# Side-chain swaps in a minibinder against TusB

A tyrosine, offering both an aromatic ring and a hydrogen-bonding hydroxyl, stands out in the binding site on sulfurtransferase complex subunit TusB from Nitrospirota. Nothing here rests on measurement: structures and binding outcomes are all computed.

Target: MTTRKTLYLLRQPIQDSSHSLLPSTEDPHAADLVTLVLLEQAVGSAPPFPGPVYVLSPESEASASRGSNSVISYRDLVALITEHETTIVL

Starting minibinder: NNEEEKEEKEEENLKTLKAFKSAKDVRNYAIRKVKKLFGKEDKELIDFMFKAALSIFILFKKSKSAKYKKHFKKLMVILNEILEEKVKAKLN

Here is the predicted structure of the unmutated complex.
Amino acid sequence: MTTRKTLYLLRQPIQDSSHSLLPSTEDPHAADLVTLVLLEQAVGSAPPFPGPVYVLSPESEASASRGSNSVISYRDLVALITEHETTIVL
Amino acid sequence: NNEEEKEEKEEENLKTLKAFKSAKDVRNYAIRKVKKLFGKEDKELIDFMFKAALSIFILFKKSKSAKYKKHFKKLMVILNEILEEKVKAKLN
């Protein structure tokens, strides 16, 4: 049975009415199937998410820490895109 | 001259991203790149390349920042490097 991984790329902070676009934090099995990357204007936000959350640090922002989330490179992002069956750009 | 070669690839990729109008254009690009590197069509390589390139195209199209748009051309360079690696592995 093939496990379907979904990658979420969030470009803007989630508004309250948009929280349903992300997977529920109440599903304990989701953590292994979903990954979130914050980029552009979403960097610095903390949306509820059941799986790993990373921050894409563009060259101009590489010198600054982004809170508690792990920072990834452009190469890491491409690897994530290729490793997930589905990518959703928000 | 490696630096000039990288800049040339980035500019070619930017032109390609600007030229894409739909997912169909991205799929045709993926087919063309796989055929050039592998010598023939290969469903697995085409699906890999199409999926990743489509994601980068969508990021490029949705971005409102000229600064971020030029960074996405770097993602295309990396994607093409990964495709070359996958082709080499499959030929062996």

Binder helix 4 lies against that tyrosine, Y74, and its helical neighbours R75 and V78. Binder helix 3 covers the target's strand residues L9, T87 and V89 and nearby loops. Each candidate is built from and compared with the reference, the best design so far, initially the starting sequence.

## 1. K51E/S55L

With K51E/S55L in helix 3, predicted affinity decreases. Binder K51 hydrogen-bonds to the target's H84 backbone and touches its E85, whereas glutamate holds no lasting contact. L55 meets target T87 as serine does. Losing the lysine's hydrogen bond is a plausible cause, though the swaps are not separated.

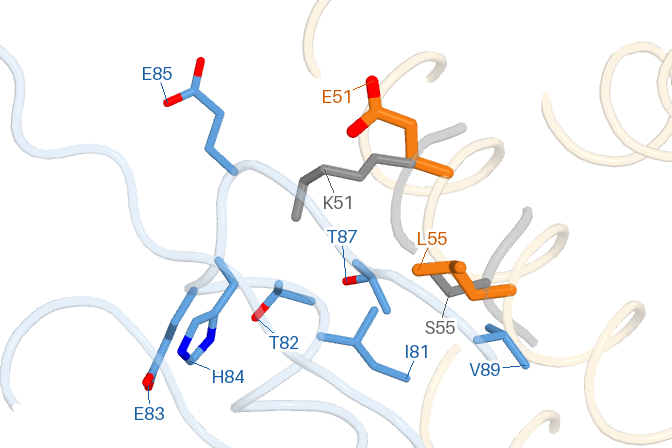
K51E and S55L near target H84, E85 and T87, with old side chains gray, new ones orange and target residues blue. The close-ups each come from a single predicted structure, whose polar contacts are dashed; a bond that most other predictions lack is treated as absent in the text.

## 2. I56M/E85D

Predicted affinity decreases with I56M/E85D. Position 56, in helix 3, only grazes the target either way. On helix 4, the shorter aspartate forms a salt bridge with target R11 instead of R75, and the binder sits differently, so the effect may extend beyond either side chain.

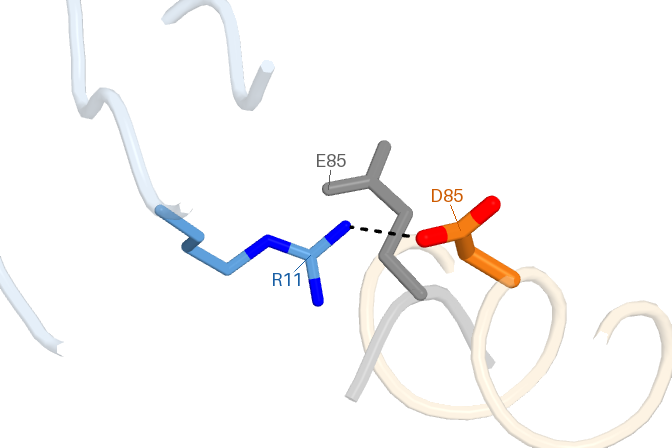
E85D and target R11, with the old binder overlaid on the new pose.

## 3. K62F/I78V

K62F/I78V leaves predicted affinity about the same. In helix 3, F62 keeps the backbone hydrogen bond to target R11 but gives up lysine's contacts with V89. In helix 4, valine retains target Y74 and R75 but misses target V78. Binder K51 gains contacts, perhaps compensating. The reference stands.

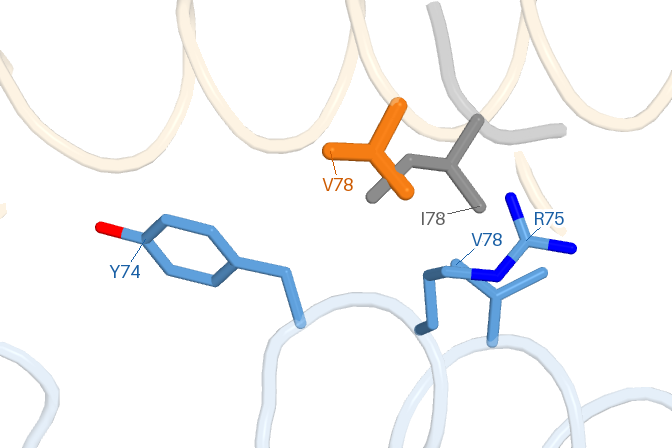
I78V beside target Y74, R75 and V78.

## 4. S55T

With S55T, predicted affinity increases. The side chain shifts its contact from target T87 to I81, and binder K51 gains contact with I81 and a hydrogen bond to the target's E85 backbone. Threonine's added methyl probably suits the nonpolar isoleucine, outweighing contacts that helix 4 loses with target V78. This candidate becomes the reference.

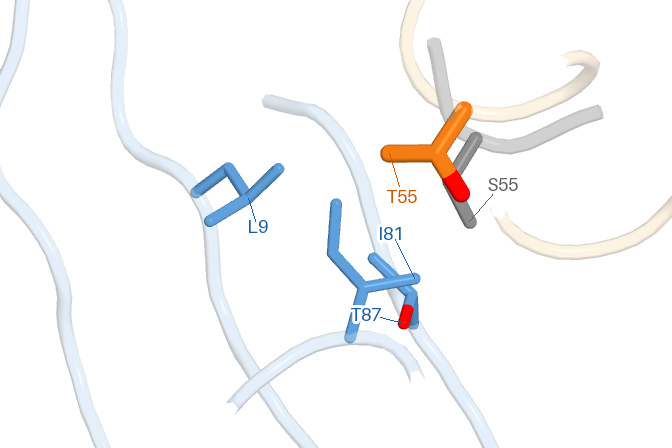
S55T among target L9, I81 and T87.

## 5. I78R/L79F

I78R/L79F, both in helix 4, decreases predicted affinity sharply. Arginine still lies against target Y74 and R75, while phenylalanine presses on target V78, which leucine only brushes. Positive charge beside R75 or excess bulk could be responsible, but the contacts alone do not explain the drop.

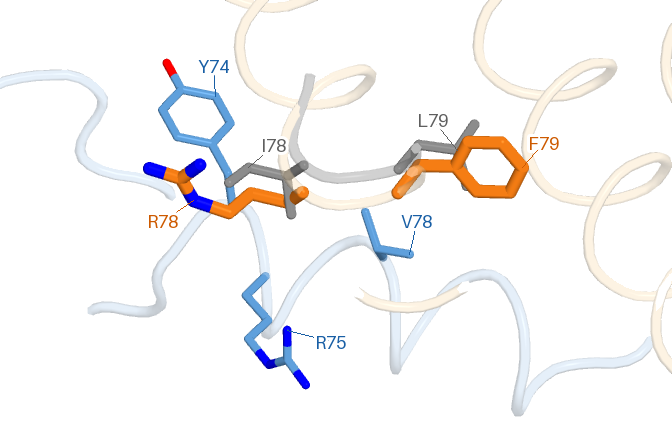
I78R and L79F facing target Y74, R75 and V78.

## 6. I58F/K74Y

For I58F/K74Y, predicted affinity decreases. On helix 3, I58 rests against target V89, which the phenylalanine ring hardly reaches. On helix 4, the new tyrosine meets the target's Y74 as lysine does. Poorer packing at V89 may contribute, as may the loss of binder K51's bond to the target's E85 backbone.

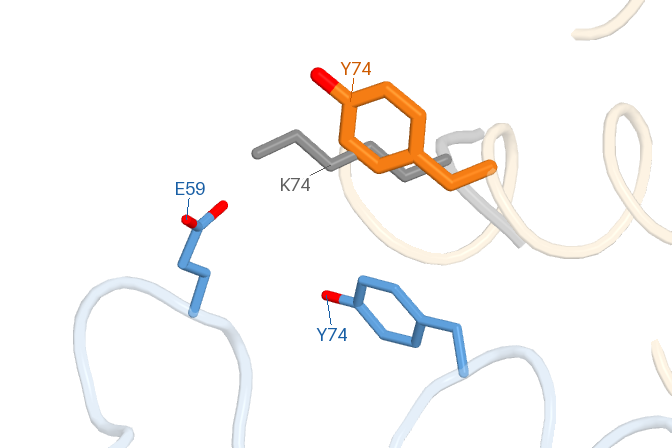
Binder swap K74Y near target E59 and Y74.

## 7. H71R/L79A

Predicted affinity increases with H71R/L79A in helix 4. Histidine touches target P58, E59 and Y74 and hydrogen-bonds to the tyrosine, which arginine merely skims. Alanine, like leucine, has only marginal contact with target V78. Binder K51 gains target T82 but loses a bond to the I81 backbone. These contacts offer no clear explanation. Both swaps enter the reference.

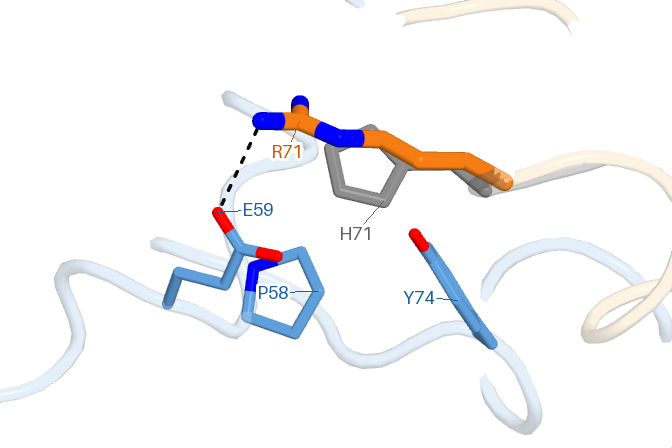
H71R beside target P58, E59 and Y74.

## 8. F48L

F48L in helix 3 has little effect on predicted affinity. Phenylalanine spans target V78 and T82, while leucine reaches only T82, and binder I78 picks up target V78. The ring therefore seems dispensable, though the reference keeps it.

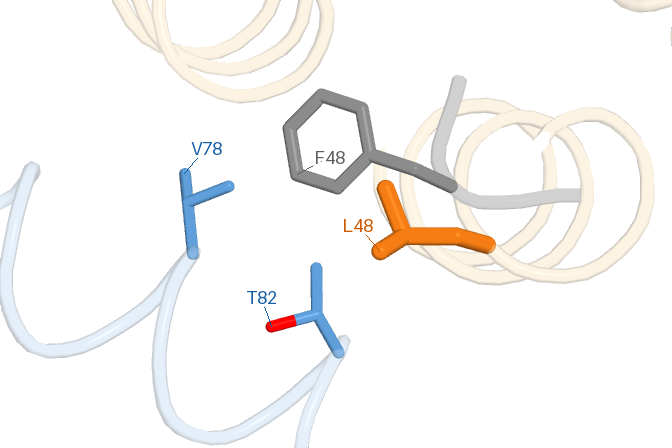
F48L next to target V78 and T82.

## 9. F72Y/I78V

F72Y/I78V increases predicted affinity. On helix 4, F72 scarcely meets the target's loop residue E40, but tyrosine hydrogen-bonds to it, while binder S63 loses its own bond there. Valine preserves contact with target Y74 and R75, and binder L59 gains target L39. The new hydroxyl is the likelier contributor, although no candidate isolates it. Both swaps are carried forward.

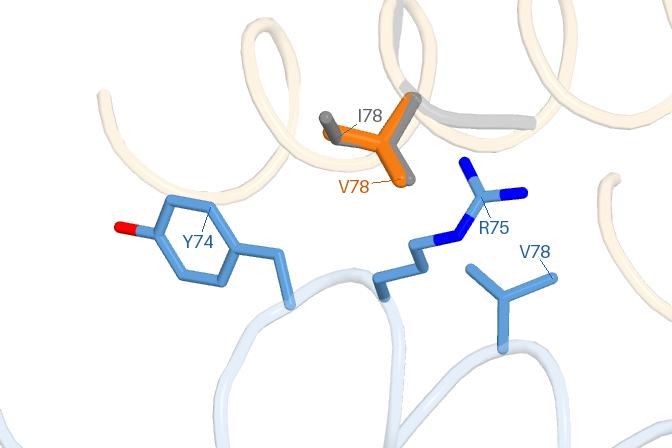
I78V against target Y74, R75 and V78.

## 10. L59P

With L59P, predicted affinity decreases. Leucine reaches from helix 3 to target L9, R11, L39 and V89; proline retains only V89. It probably leaves this largely nonpolar patch underfilled and, lacking a backbone amide hydrogen, may also strain the helix.

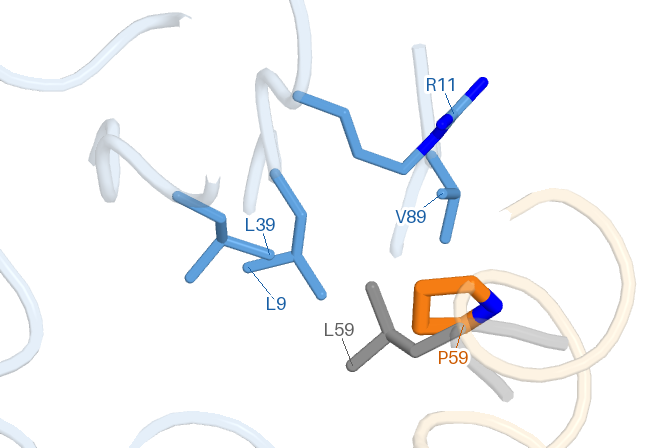
L59P facing target L9, R11, L39 and V89.

## 11. A52R/L59F

Predicted affinity decreases steeply with A52R/L59F. In the reference, A52 on helix 3 sits at the edge of contact with target V78, I81 and T82, and L59 covers the patch around target L9. Both replacements are bulkier, so crowding is conceivable, but the binder cannot be placed reliably enough to describe new contacts.

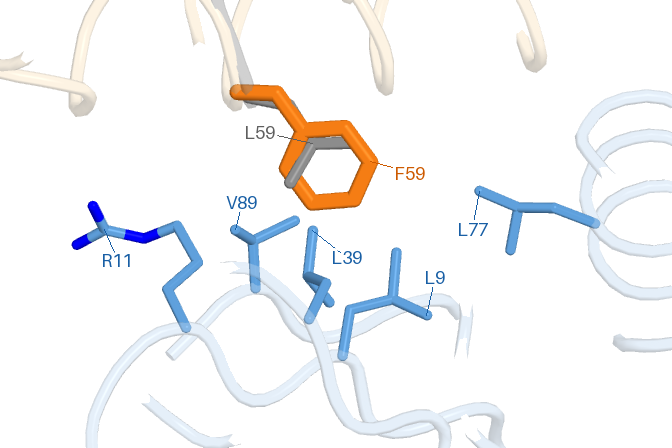
L59F with target L9, R11, L39, L77 and V89.

## 12. T16I/K62A

After T16I/K62A, predicted affinity is essentially unchanged. Position 16, in helix 1, has no stable target contact either way. A62 still touches target R11 but loses the backbone hydrogen bond to it and the contact with V89. Removing a positive charge near R11 may offset those losses. Neither swap is kept.

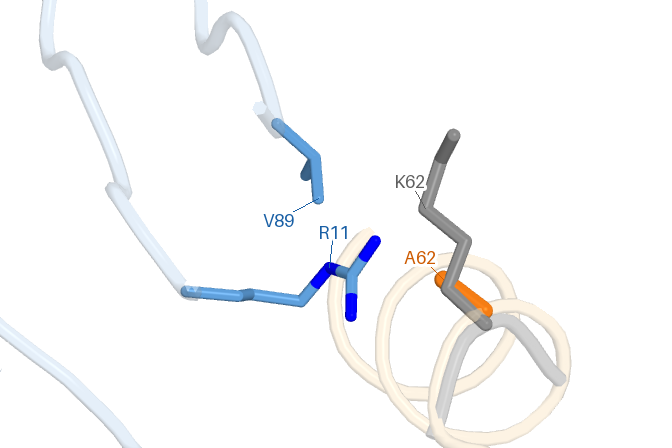
K62A near target R11 and V89.

## 13. K51F/K74H

K51F/K74H decreases predicted affinity. Binder K51 lies along target I81, T82 and E85 and hydrogen-bonds to the backbone of H84 and E85. Phenylalanine cannot donate such bonds and only brushes I81. Histidine keeps the contact with target Y74, so position 51 is the stronger suspect.

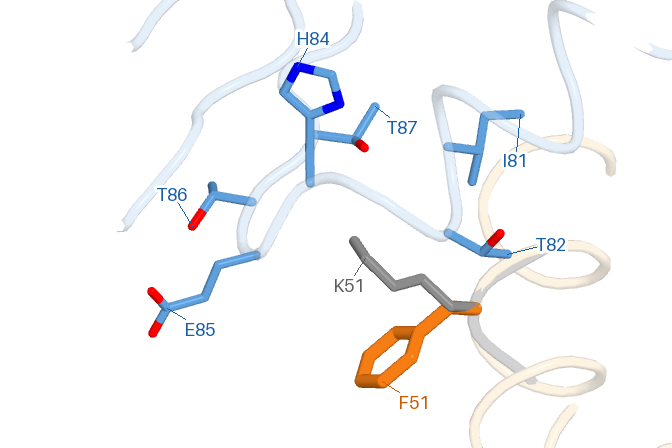
K51F among target I81, T82, H84 and E85.

## 14. F48W/L59F

With F48W/L59F, predicted affinity decreases greatly. Tryptophan keeps target V78 and T82 and adds a hydrogen bond to T82. F59 keeps target L9, L39 and V89 but loses R11. L59F also features in candidate 11's steep fall, suggesting that a rigid ring fits poorly here, although it is never tested alone.

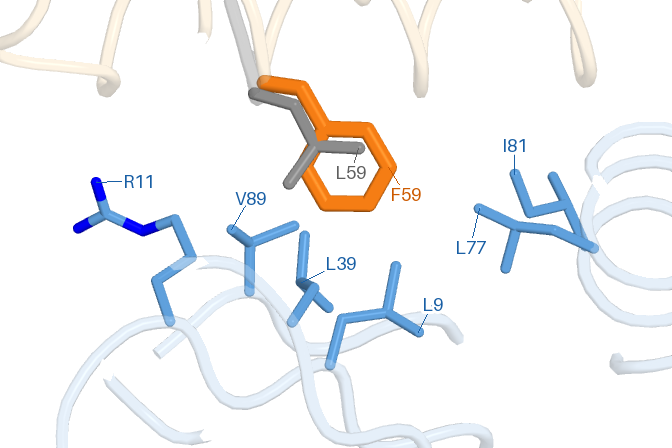
L59F amid target L9, R11, L39 and V89.

## 15. Y72A/E85P

Predicted affinity decreases for Y72A/E85P. Alanine removes the hydrogen bond to target E40, and proline removes the salt bridge to target R75 and may disturb helix 4. Binder S63 regains its bond to E40, apparently without making up the difference. Either swap could account for the result.

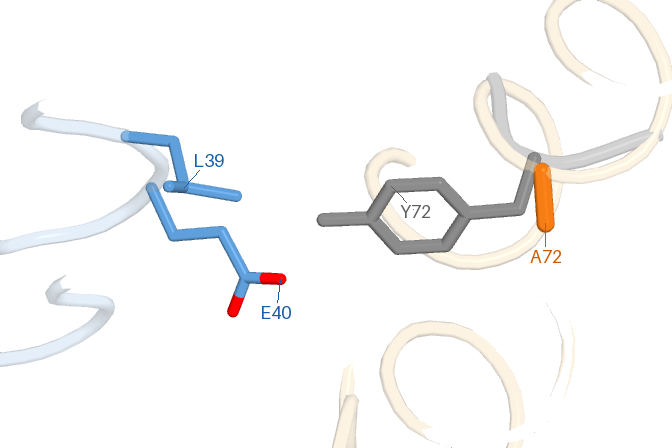
Y72A beside target L39 and E40.

## 16. K9E/K62A

Predicted affinity holds roughly level with K9E/K62A. Neither residue at helix 1 position 9 engages the target. A62 loses target V89 and the like-charge pairing with R11, but here it both touches R11 and keeps the backbone hydrogen bond. The lysine side chain again appears optional, and the reference stays.

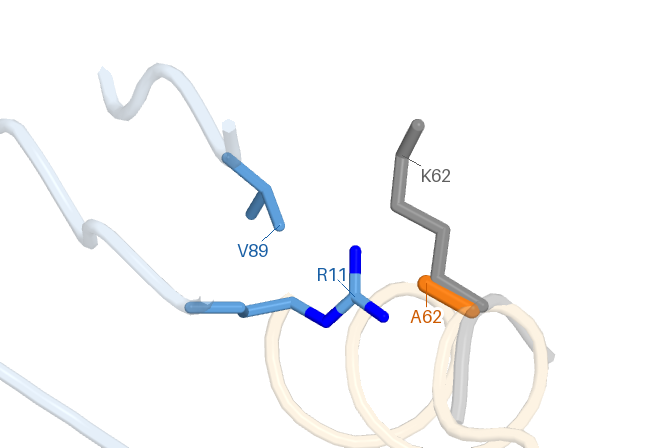
K62A alongside target R11 and V89.

## 17. A52P

A52P produces no appreciable change in predicted affinity. Proline makes fuller contact with target V78, I81 and T82 than alanine does, while binder F48 loses target V78. That trade, or proline's cost within a helix, may cancel any benefit. The swap is not retained.

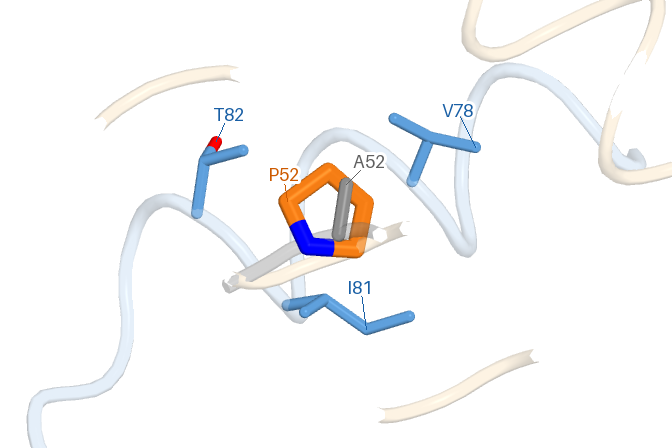
A52P against target V78, I81 and T82.

## What TusB wants from a binder

The best design overall is candidate 9, carrying S55T/H71R/F72Y/I78V/L79A. Its predicted affinity is far above that of the start, and its interface is modelled with confidence.

Final sequence: NNEEEKEEKEEENLKTLKAFKSAKDVRNYAIRKVKKLFGKEDKELIDFMFKAALTIFILFKKSKSAKYKKRYKKLMVVANEILEEKVKAKLN

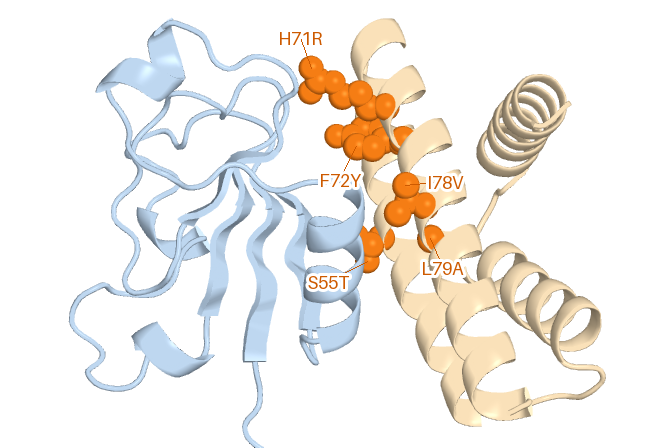
The final complex, with the target pale blue, the binder pale orange and side chains that differ from the start as orange spheres.

On binder helix 3, the predictions favor lysine at 51 to hydrogen-bond to the target's H84–E85 backbone, and threonine at 55 against target I81, the only gain traced to a single swap. Aliphatic I58 and L59 suit the nonpolar surface around target V89. Binder position 48 accepts phenylalanine or leucine, and 62 tolerates varied side chains.

On helix 4, they favor tyrosine at 72 to bond with target E40, valine or isoleucine at 78 against target Y74 and R75, and glutamate at 85 to pair with R75. Binder R71 and A79 are favored together, for unclear reasons.

The predictions argue against proline at binder position 59. On the less certain evidence of paired swaps, they also disfavor aromatic rings at 58 or 59, replacing K51 or binder E85, and combining arginine at 78 with phenylalanine at 79.